# Interface Substitutions in a Nanobody Modelled Against a Nitrosopumilus Exosome Protein

The target was an exosome protein from unclassified Nitrosopumilus, possibly one domain of it.

Target sequence: MNVVLEIGTKNYLDDLLCIKKHLSHMETLVGCHASYTLSEPSSKFGWTFFKLEFKSNLQISISEKFSDTLLKYQLNDESQTFAKFMGDYFLSRGCNVKINPVN

Starting nanobody: QVQLQESGGGLVQAGGSLRLSCAGSGRTSSIFVMAWFRQAPGKEREFVSSIELGSGDTVYRDSVKGRFTIARDNAANAVYLQMNSLKPEDTAVYYCAAGDDDTFEEYWGQGTQVTVSS

Modelled complex:
Amino acid sequence: MNVVLEIGTKNYLDDLLCIKKHLSHMETLVGCHASYTLSEPSSKFGWTFFKLEFKSNLQISISEKFSDTLLKYQLNDESQTFAKFMGDYFLSRGCNVKINPVN
Amino acid sequence: QVQLQESGGGLVQAGGSLRLSCAGSGRTSSIFVMAWFRQAPGKEREFVSSIELGSGDTVYRDSVKGRFTIARDNAANAVYLQMNSLKPEDTAVYYCAAGDDDTFEEYWGQGTQVTVSS
């Protein structure tokens, strides 16, 4: 099943470009291509939200590449663990977004 | 469950001031943002201002910048909207909203009427 994350931002245009750039870098790192989708934005409580859907091959490849890092999070839920990792990854690259799993 | 209660609305003449309050109760520990929206009769609800509770960062609709100020009181679990230099076009029901950091669910108050007469 595809993993879906919801991304929240105060600066949609800049953060969208940041997300796309670093997903492209991640795909190159793990050997995937065109393996995610981004939804249209929507507004909630003055922030902008959009969804990032990972195809299974991308999610699995990221999880295998970063398995040691993912184990450090010690969360009970694989979706929460992956979301936390991706949030930290984007933050480390200057994408100042909030991320939660949808499923 | 989070409950939001607005207060401070009323009738005021153009050029006047009002201070709206929004008190939150219930499971408020995961709320990361609180916001004010407004809705005039026959119009869509529109964003007015927001404050991110952790950082204190604020956002304002352009038409209220310099006239309205949003502030938080974390000890009281409350946010305020100071509205100065009020204009007839500010007449609306003002709603408090909050966003949950764990689920991104939104919560809404029942609204408070602000009427600005010329």

Structures, and whether each change raised, lowered or preserved binding, were computed, not measured. Residues are numbered sequentially along each chain.

## D to N at position 102

D102 sat in the binder's CDR3, where its backbone hydrogen-bonded to target N100. The substitution exchanged a charged side chain for a neutral one of similar size.

The mutant was predicted to strengthen binding and became the incumbent. N102 kept the same backbone hydrogen bond, so the contacts do not explain the gain; loss of the negative charge may have contributed.

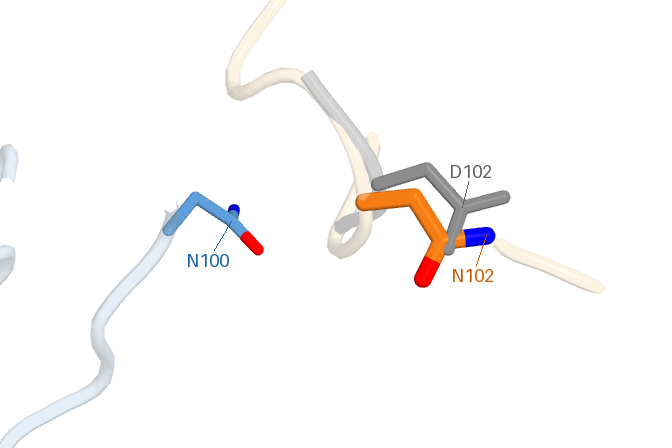
Close-up of D to N at position 102, with the old side chain gray, the new one orange and target residue N100 blue. Only one of the repeated predictions is pictured each time, with dashes for its possible hydrogen bonds; only those that persist from model to model count as bonds in the text.

## D to R at position 101 with E to L at position 106

Both residues belonged to CDR3. D101 formed a salt bridge with target K98, packed against it and made a backbone hydrogen bond to N100. The side chain of E106 hydrogen-bonded to the backbone of target F45 and packed against K44 and F45.

The double mutant was expected to be a far weaker binder, and the incumbent was retained. The model gave no reliable placement, so no new contacts can be described. R101 would put positive charge near K98, while L106 could not replace the hydrogen bond of E106; the pair does not show which mattered more.

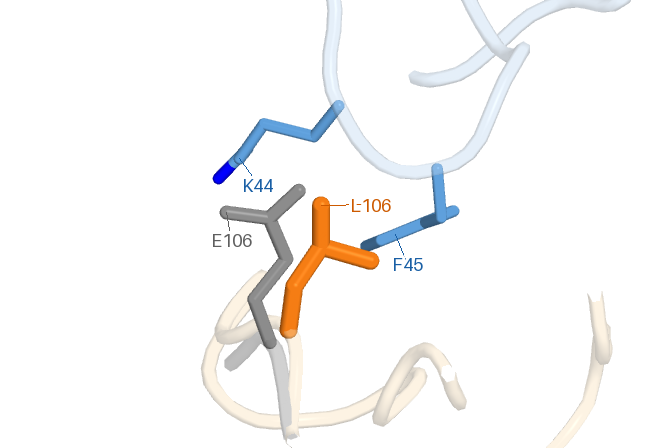
Close-up of E to L at position 106, with the variant laid onto the earlier design's pose and target residues K44 and F45 drawn.

## E to D at position 52

E52, in CDR2, formed a salt bridge with target K10 and packed against W47. Aspartate carries the same charge on a shorter side chain.

This substitution was predicted to destabilize the complex severely, so E52 stayed. No dependable binding pose emerged. Since charge was conserved, the likeliest explanation is length: D52 may have been too short to serve both K10 and W47.

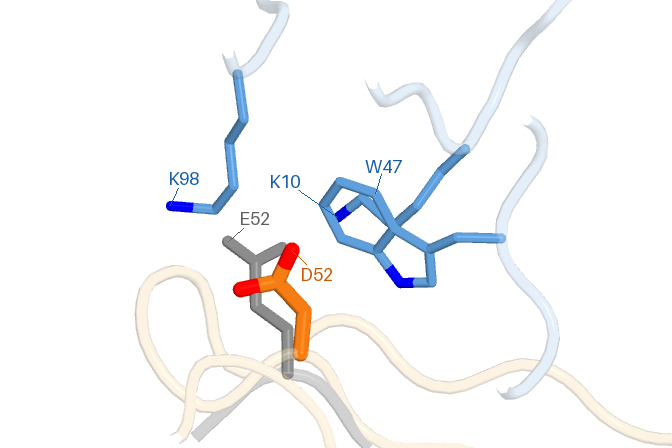
Close-up of E to D at position 52, with the variant laid onto the earlier design's pose and target residues K10, W47 and K98 drawn.

## D to R at position 101

Here the CDR3 change at position 101 was made alone. D101 still paired with target K98 and made its backbone hydrogen bond to N100.

By the score, the mutant was far inferior to the incumbent, which remained in place. Again the modelled pose was unreliable. Arginine at 101 was therefore sufficient for a large predicted loss, plausibly through repulsion between like charges on R101 and K98. The effect of L106 remained unresolved.

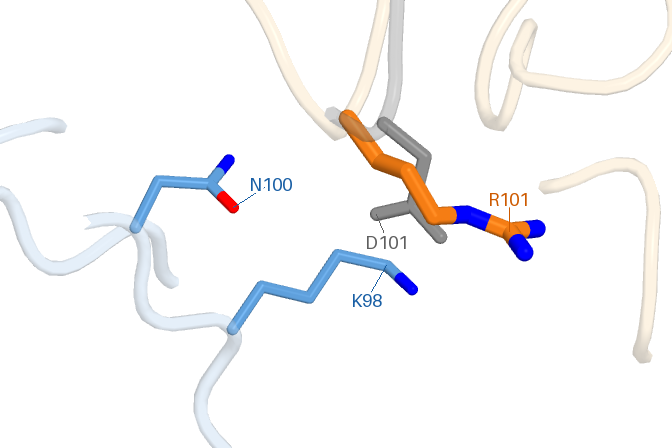
Close-up of D to R at position 101, with the variant laid onto the earlier design's pose and target residues K98 and N100 drawn.

## G to E at position 99

G99, in CDR3, made only slight contact with target F45. Glutamate introduced both a longer side chain and a negative charge.

The substitution was predicted to be very harmful and was not carried forward. Its binding arrangement could not be modelled with confidence. A charged group may have been poorly suited to a position facing the aromatic F45.

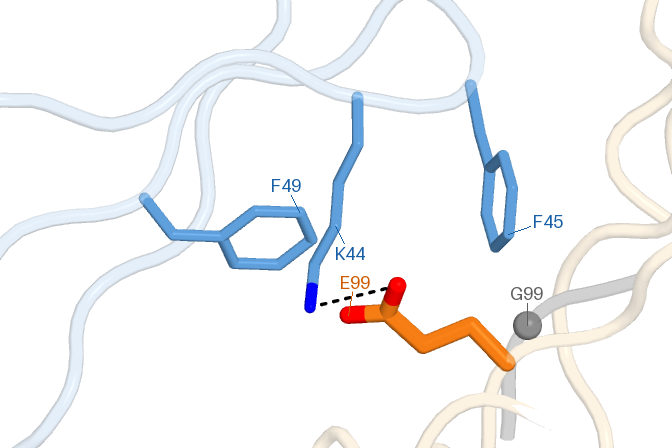
Close-up of G to E at position 99, with target residues K44, F45 and F49 drawn.

## G to M at position 99, N to G at position 102 and E to D at position 106

All three positions lay in CDR3. G99 touched target F45 only lightly, N102 made a backbone hydrogen bond to N100, and E106 contacted K44 and F45 while hydrogen-bonding to the F45 backbone.

Together, these substitutions were predicted to stabilize the complex, and the triple mutant became the incumbent. M99 packed against target K44, F45 and F49, and D106 formed a salt bridge with K44 while still packing on F45. G102 lost the hydrogen bond to N100. Elsewhere, binder S50 gained a hydrogen bond to the F45 backbone, while F104 lost its backbone hydrogen bond to K44. Methionine's nonpolar surface plausibly suited the two phenylalanines, but the gain cannot be assigned to one substitution.

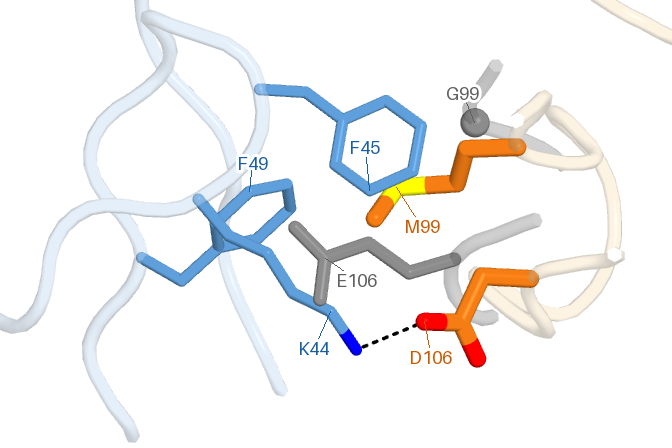
Close-up of E to D at position 106 and G to M at position 99, with target residues K44, F45 and F49 drawn.

## D to Y at position 101

In the new incumbent, D101 retained its salt bridge with target K98 and its backbone hydrogen bond to N100. Tyrosine replaced this small acidic side chain with a large aromatic one.

The mutant was expected to bind much more weakly, leaving the incumbent unchanged. No trustworthy pose was obtained. The bulk of the tyrosine ring may have been difficult to accommodate here.

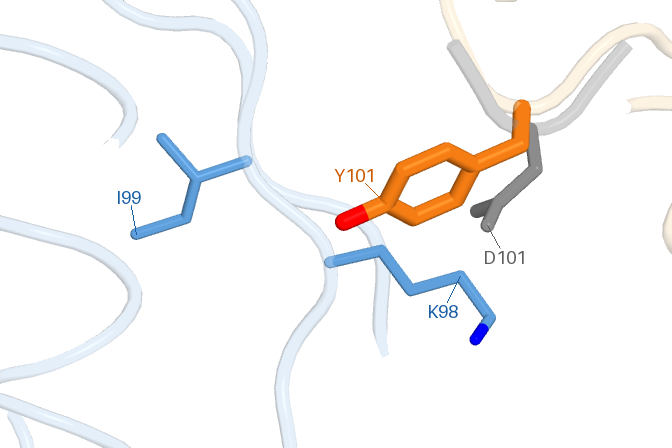
Close-up of D to Y at position 101, with target residues K98 and I99 drawn.

## D to Q at position 101 with G to H at position 102

D101 made the same contacts with target K98 and N100 as before, whereas neighboring G102 touched N100 only slightly. Both CDR3 residues were replaced.

The double mutant was superior by the score and became the incumbent. Q101 gave up the salt bridge but still packed against K98 and kept the backbone hydrogen bond to N100. H102 made only slight contact with N100. Glutamine's uncharged polar side chain appeared compatible with this site, although its effect cannot be separated from that of H102.

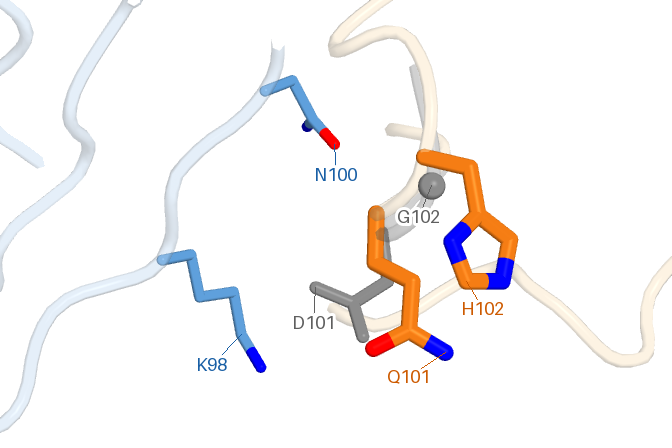
Close-up of D to Q at position 101 and G to H at position 102, with target residues K98 and N100 drawn.

## V to G at position 59 with M to F at position 99

V59, in CDR2, packed against target G46. M99, in CDR3, packed against K44, F45 and F49.

The pair was predicted to weaken binding greatly, and neither substitution was kept. The model did not settle on a credible pose. Glycine removed the nonpolar side chain at 59, while phenylalanine put a rigid ring in place of flexible methionine; either change could have contributed.

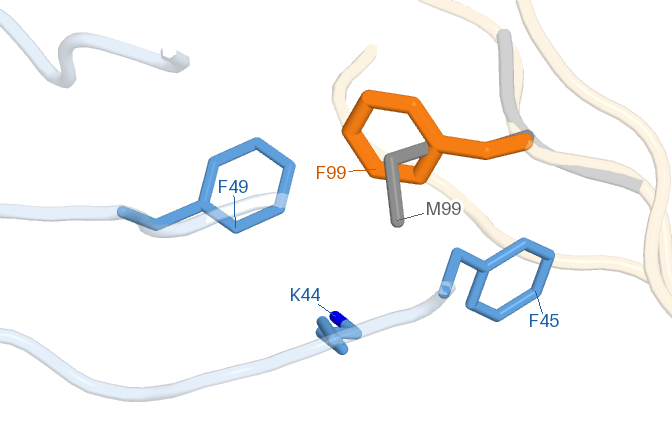
Close-up of M to F at position 99, with the variant laid onto the earlier design's pose and target residues K44, F45 and F49 drawn.

## A to V at position 35

A35, in CDR1, packed against target F45. Valine kept the position nonpolar but added bulk.

The mutant was expected to be a weaker binder, though the loss was not among the most severe, and A35 was retained. V35 still packed on F45, but binder F47 lost its contacts with F45 and G46, and S50 lost its hydrogen bond to the F45 backbone. The extra bulk may have disturbed these neighbors.

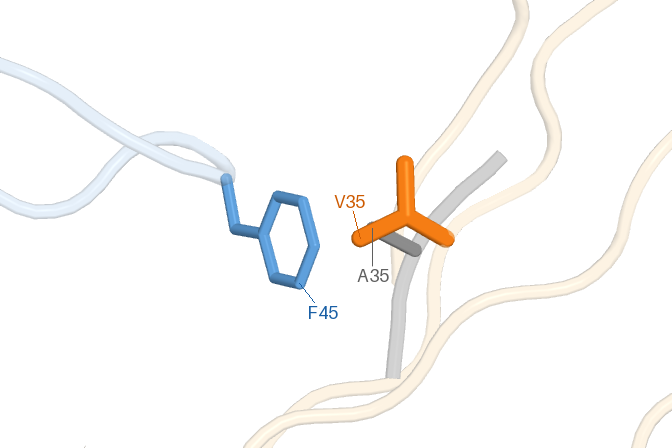
Close-up of A to V at position 35, with target residue F45 drawn.

## F to H at position 104

F104 was a broad CDR3 contact, packing against target E6, F49, K98 and N100. Histidine offered a smaller, more polar ring.

A large destabilization was predicted, and the incumbent stood. H104 hydrogen-bonded to E6, made a backbone hydrogen bond to K44 and still packed on F49. However, binder Q101 lost its backbone hydrogen bond to N100, and E52 exchanged its salt bridge with K10 for one with K98. The new polar contacts probably did not compensate for the lost aromatic packing.

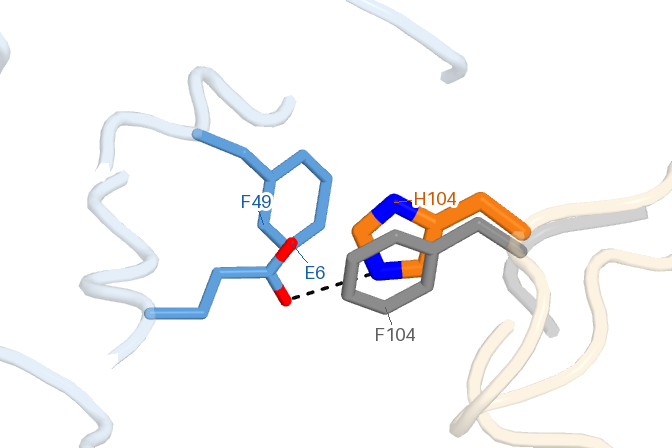
Close-up of F to H at position 104, with the old binder laid onto the new pose and target residues E6 and F49 drawn.

## F to H at position 32, H to G at position 102 and T to R at position 103

F32, in CDR1, packed against target W47 and K98. In CDR3, H102 and T103 each made slight contact with N100.

The triple mutant was predicted to be far worse at binding, so none of its substitutions was adopted. No firm pose was available for comparison. Replacing F32 with a more polar ring may have weakened the nonpolar contact, but the three effects cannot be separated.

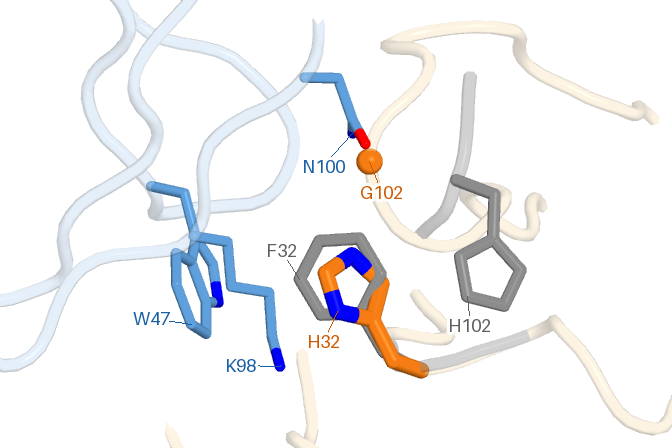
Close-up of F to H at position 32 and H to G at position 102, with the variant laid onto the earlier design's pose and target residues W47, K98 and N100 drawn.

## F to Y at position 32

This single substitution kept the aromatic ring at position 32, where F32 packed against target W47 and K98, and added a hydroxyl group.

Even so, it was predicted to be strongly harmful, and F32 remained. The resulting pose was too uncertain to interpret. The added polar group may have been unfavorable beside W47.

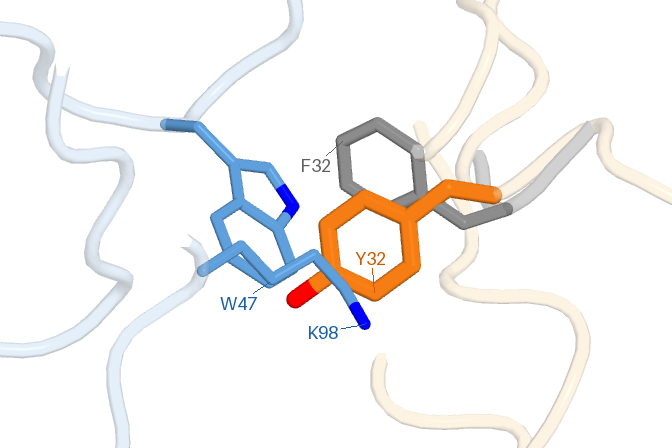
Close-up of F to Y at position 32, with the variant laid onto the earlier design's pose and target residues W47 and K98 drawn.

## V to W at position 33 with H to T at position 102

V33, in CDR1, packed against target F45; H102, in CDR3, touched N100 slightly. The pair combined a much larger side chain at 33 with a smaller one at 102.

The double mutant was far inferior by the score and was set aside. The binder shifted on the target. W33 packed against F45, W47, F49 and K98, while T102 made slight contact with target V102. In exchange, F32 lost its packing on W47 and K98, and E52 lost its salt bridge with K10. Tryptophan's size may have forced the rearrangement, though T102 changed at the same time.

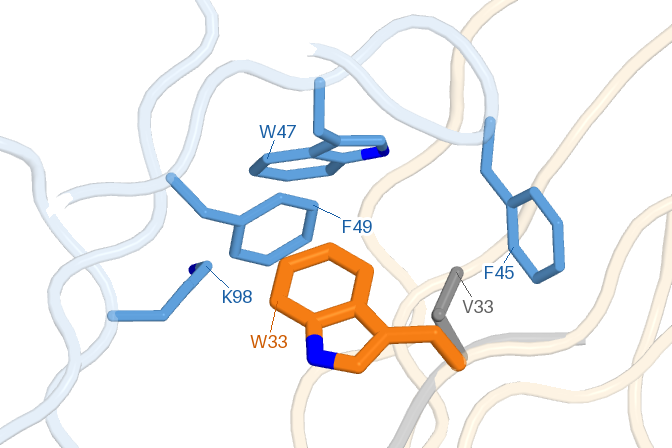
Close-up of V to W at position 33, with the old binder laid onto the new pose and target residues F45, W47, F49 and K98 drawn.

## D to E at position 106

D106, in CDR3, packed against target K44 and F45. Glutamate preserved the negative charge on a longer side chain and restored the residue found in the starting design.

The substitution was predicted to be helpful, and the mutant became the incumbent. E106 packed on F45 but no longer on K44. The contacts therefore do not account for the improvement, although the added length may have suited the site.

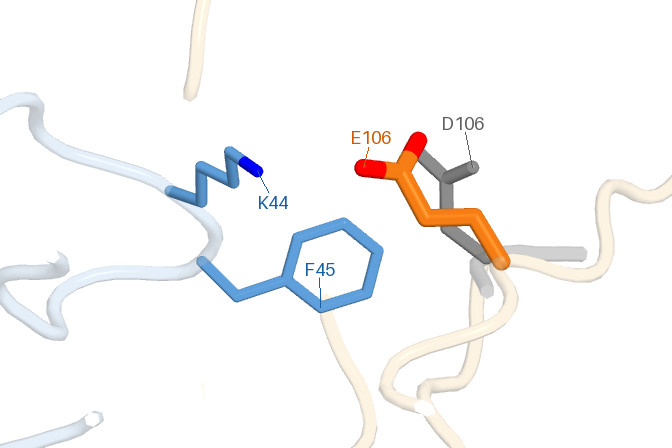
Close-up of D to E at position 106, with target residues K44 and F45 drawn.

## S to N at position 50, F to P at position 104 and E to P at position 106

The side chain of S50, in CDR2, hydrogen-bonded to the backbone of target F45. In CDR3, F104 packed against E6, F49, K98 and N100, and E106 packed on F45.

The triple mutant was expected to be a much weaker binder, and the incumbent was preserved. No pose was reliable enough to assign new contacts. Proline could supply neither the aromatic ring at 104 nor the negative charge at 106, but the contribution of each substitution is unknown.

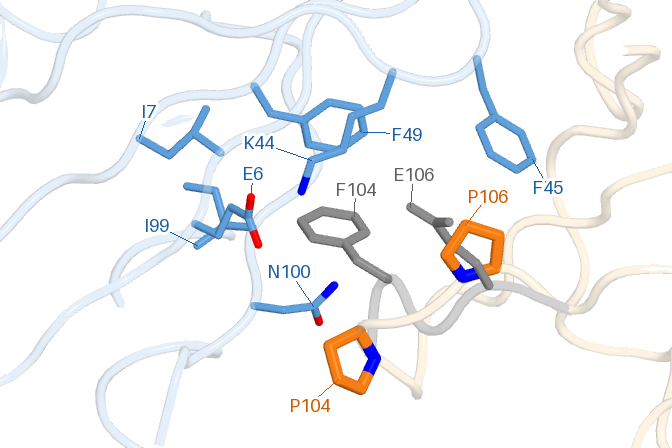
Close-up of F to P at position 104 and E to P at position 106, with the variant laid onto the earlier design's pose and target residues E6, I7, K44, F45, F49, I99 and N100 drawn.

## Final design

The last incumbent was the best design overall and was predicted to bind far more strongly than the start. It differed by G to M at position 99, D to Q at position 101 and D to H at position 102.

Final nanobody: QVQLQESGGGLVQAGGSLRLSCAGSGRTSSIFVMAWFRQAPGKEREFVSSIELGSGDTVYRDSVKGRFTIARDNAANAVYLQMNSLKPEDTAVYYCAAMDQHTFEEYWGQGTQVTVSS

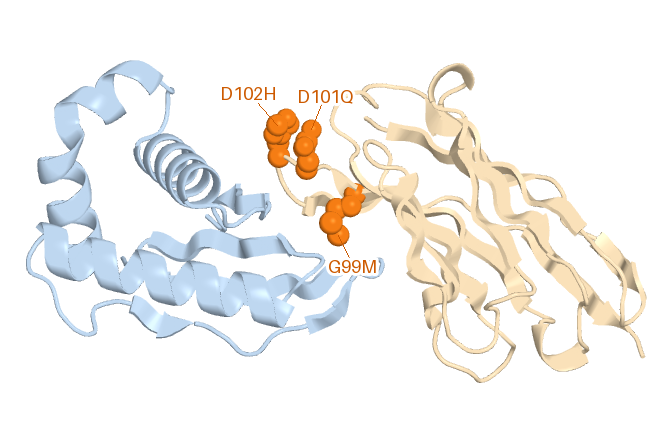
The whole final complex, with the target pale blue, the binder pale orange and side chains that differ from the start shown as orange spheres.

## What this target wants from a binder

The predictions favored a nonpolar center around target F45, with fitted aromatic and polar contacts at its edges. Binder V33, A35, F37, F47, M99 and W108 all packed on F45 in the final model. Small A35 was preferred to valine. Methionine at 99 was compatible with strong predicted binding, whereas glutamate there was very unfavorable; the case against phenylalanine is less certain because V59 changed with it.

Phenylalanine was favored at 32, against target W47 and K98, and at 104, against E6, F49, K98 and N100. Tyrosine at 32 and histidine at 104 each caused a large predicted loss on their own, so aromaticity alone was not enough.

Acidic residues suited the edge near target K10, where E52 and D57 formed salt bridges. At 52, length seemed to matter as well as charge. At 106, glutamate was preferred to aspartate in the direct comparison, while leucine and proline were tested only in unsuccessful combinations.

Near target K98 and N100, the predictions disfavored arginine and tyrosine at 101. Glutamine performed well there alongside H102, showing that an acid at 101 was not essential. Position 102 was more permissive: asparagine improved on aspartate, and glycine and histidine both appeared in improved combinations. The broader advice is to preserve the F45-centered packing, keep the acids facing K10, and avoid added bulk or positive charge unless the surrounding contacts can accommodate it.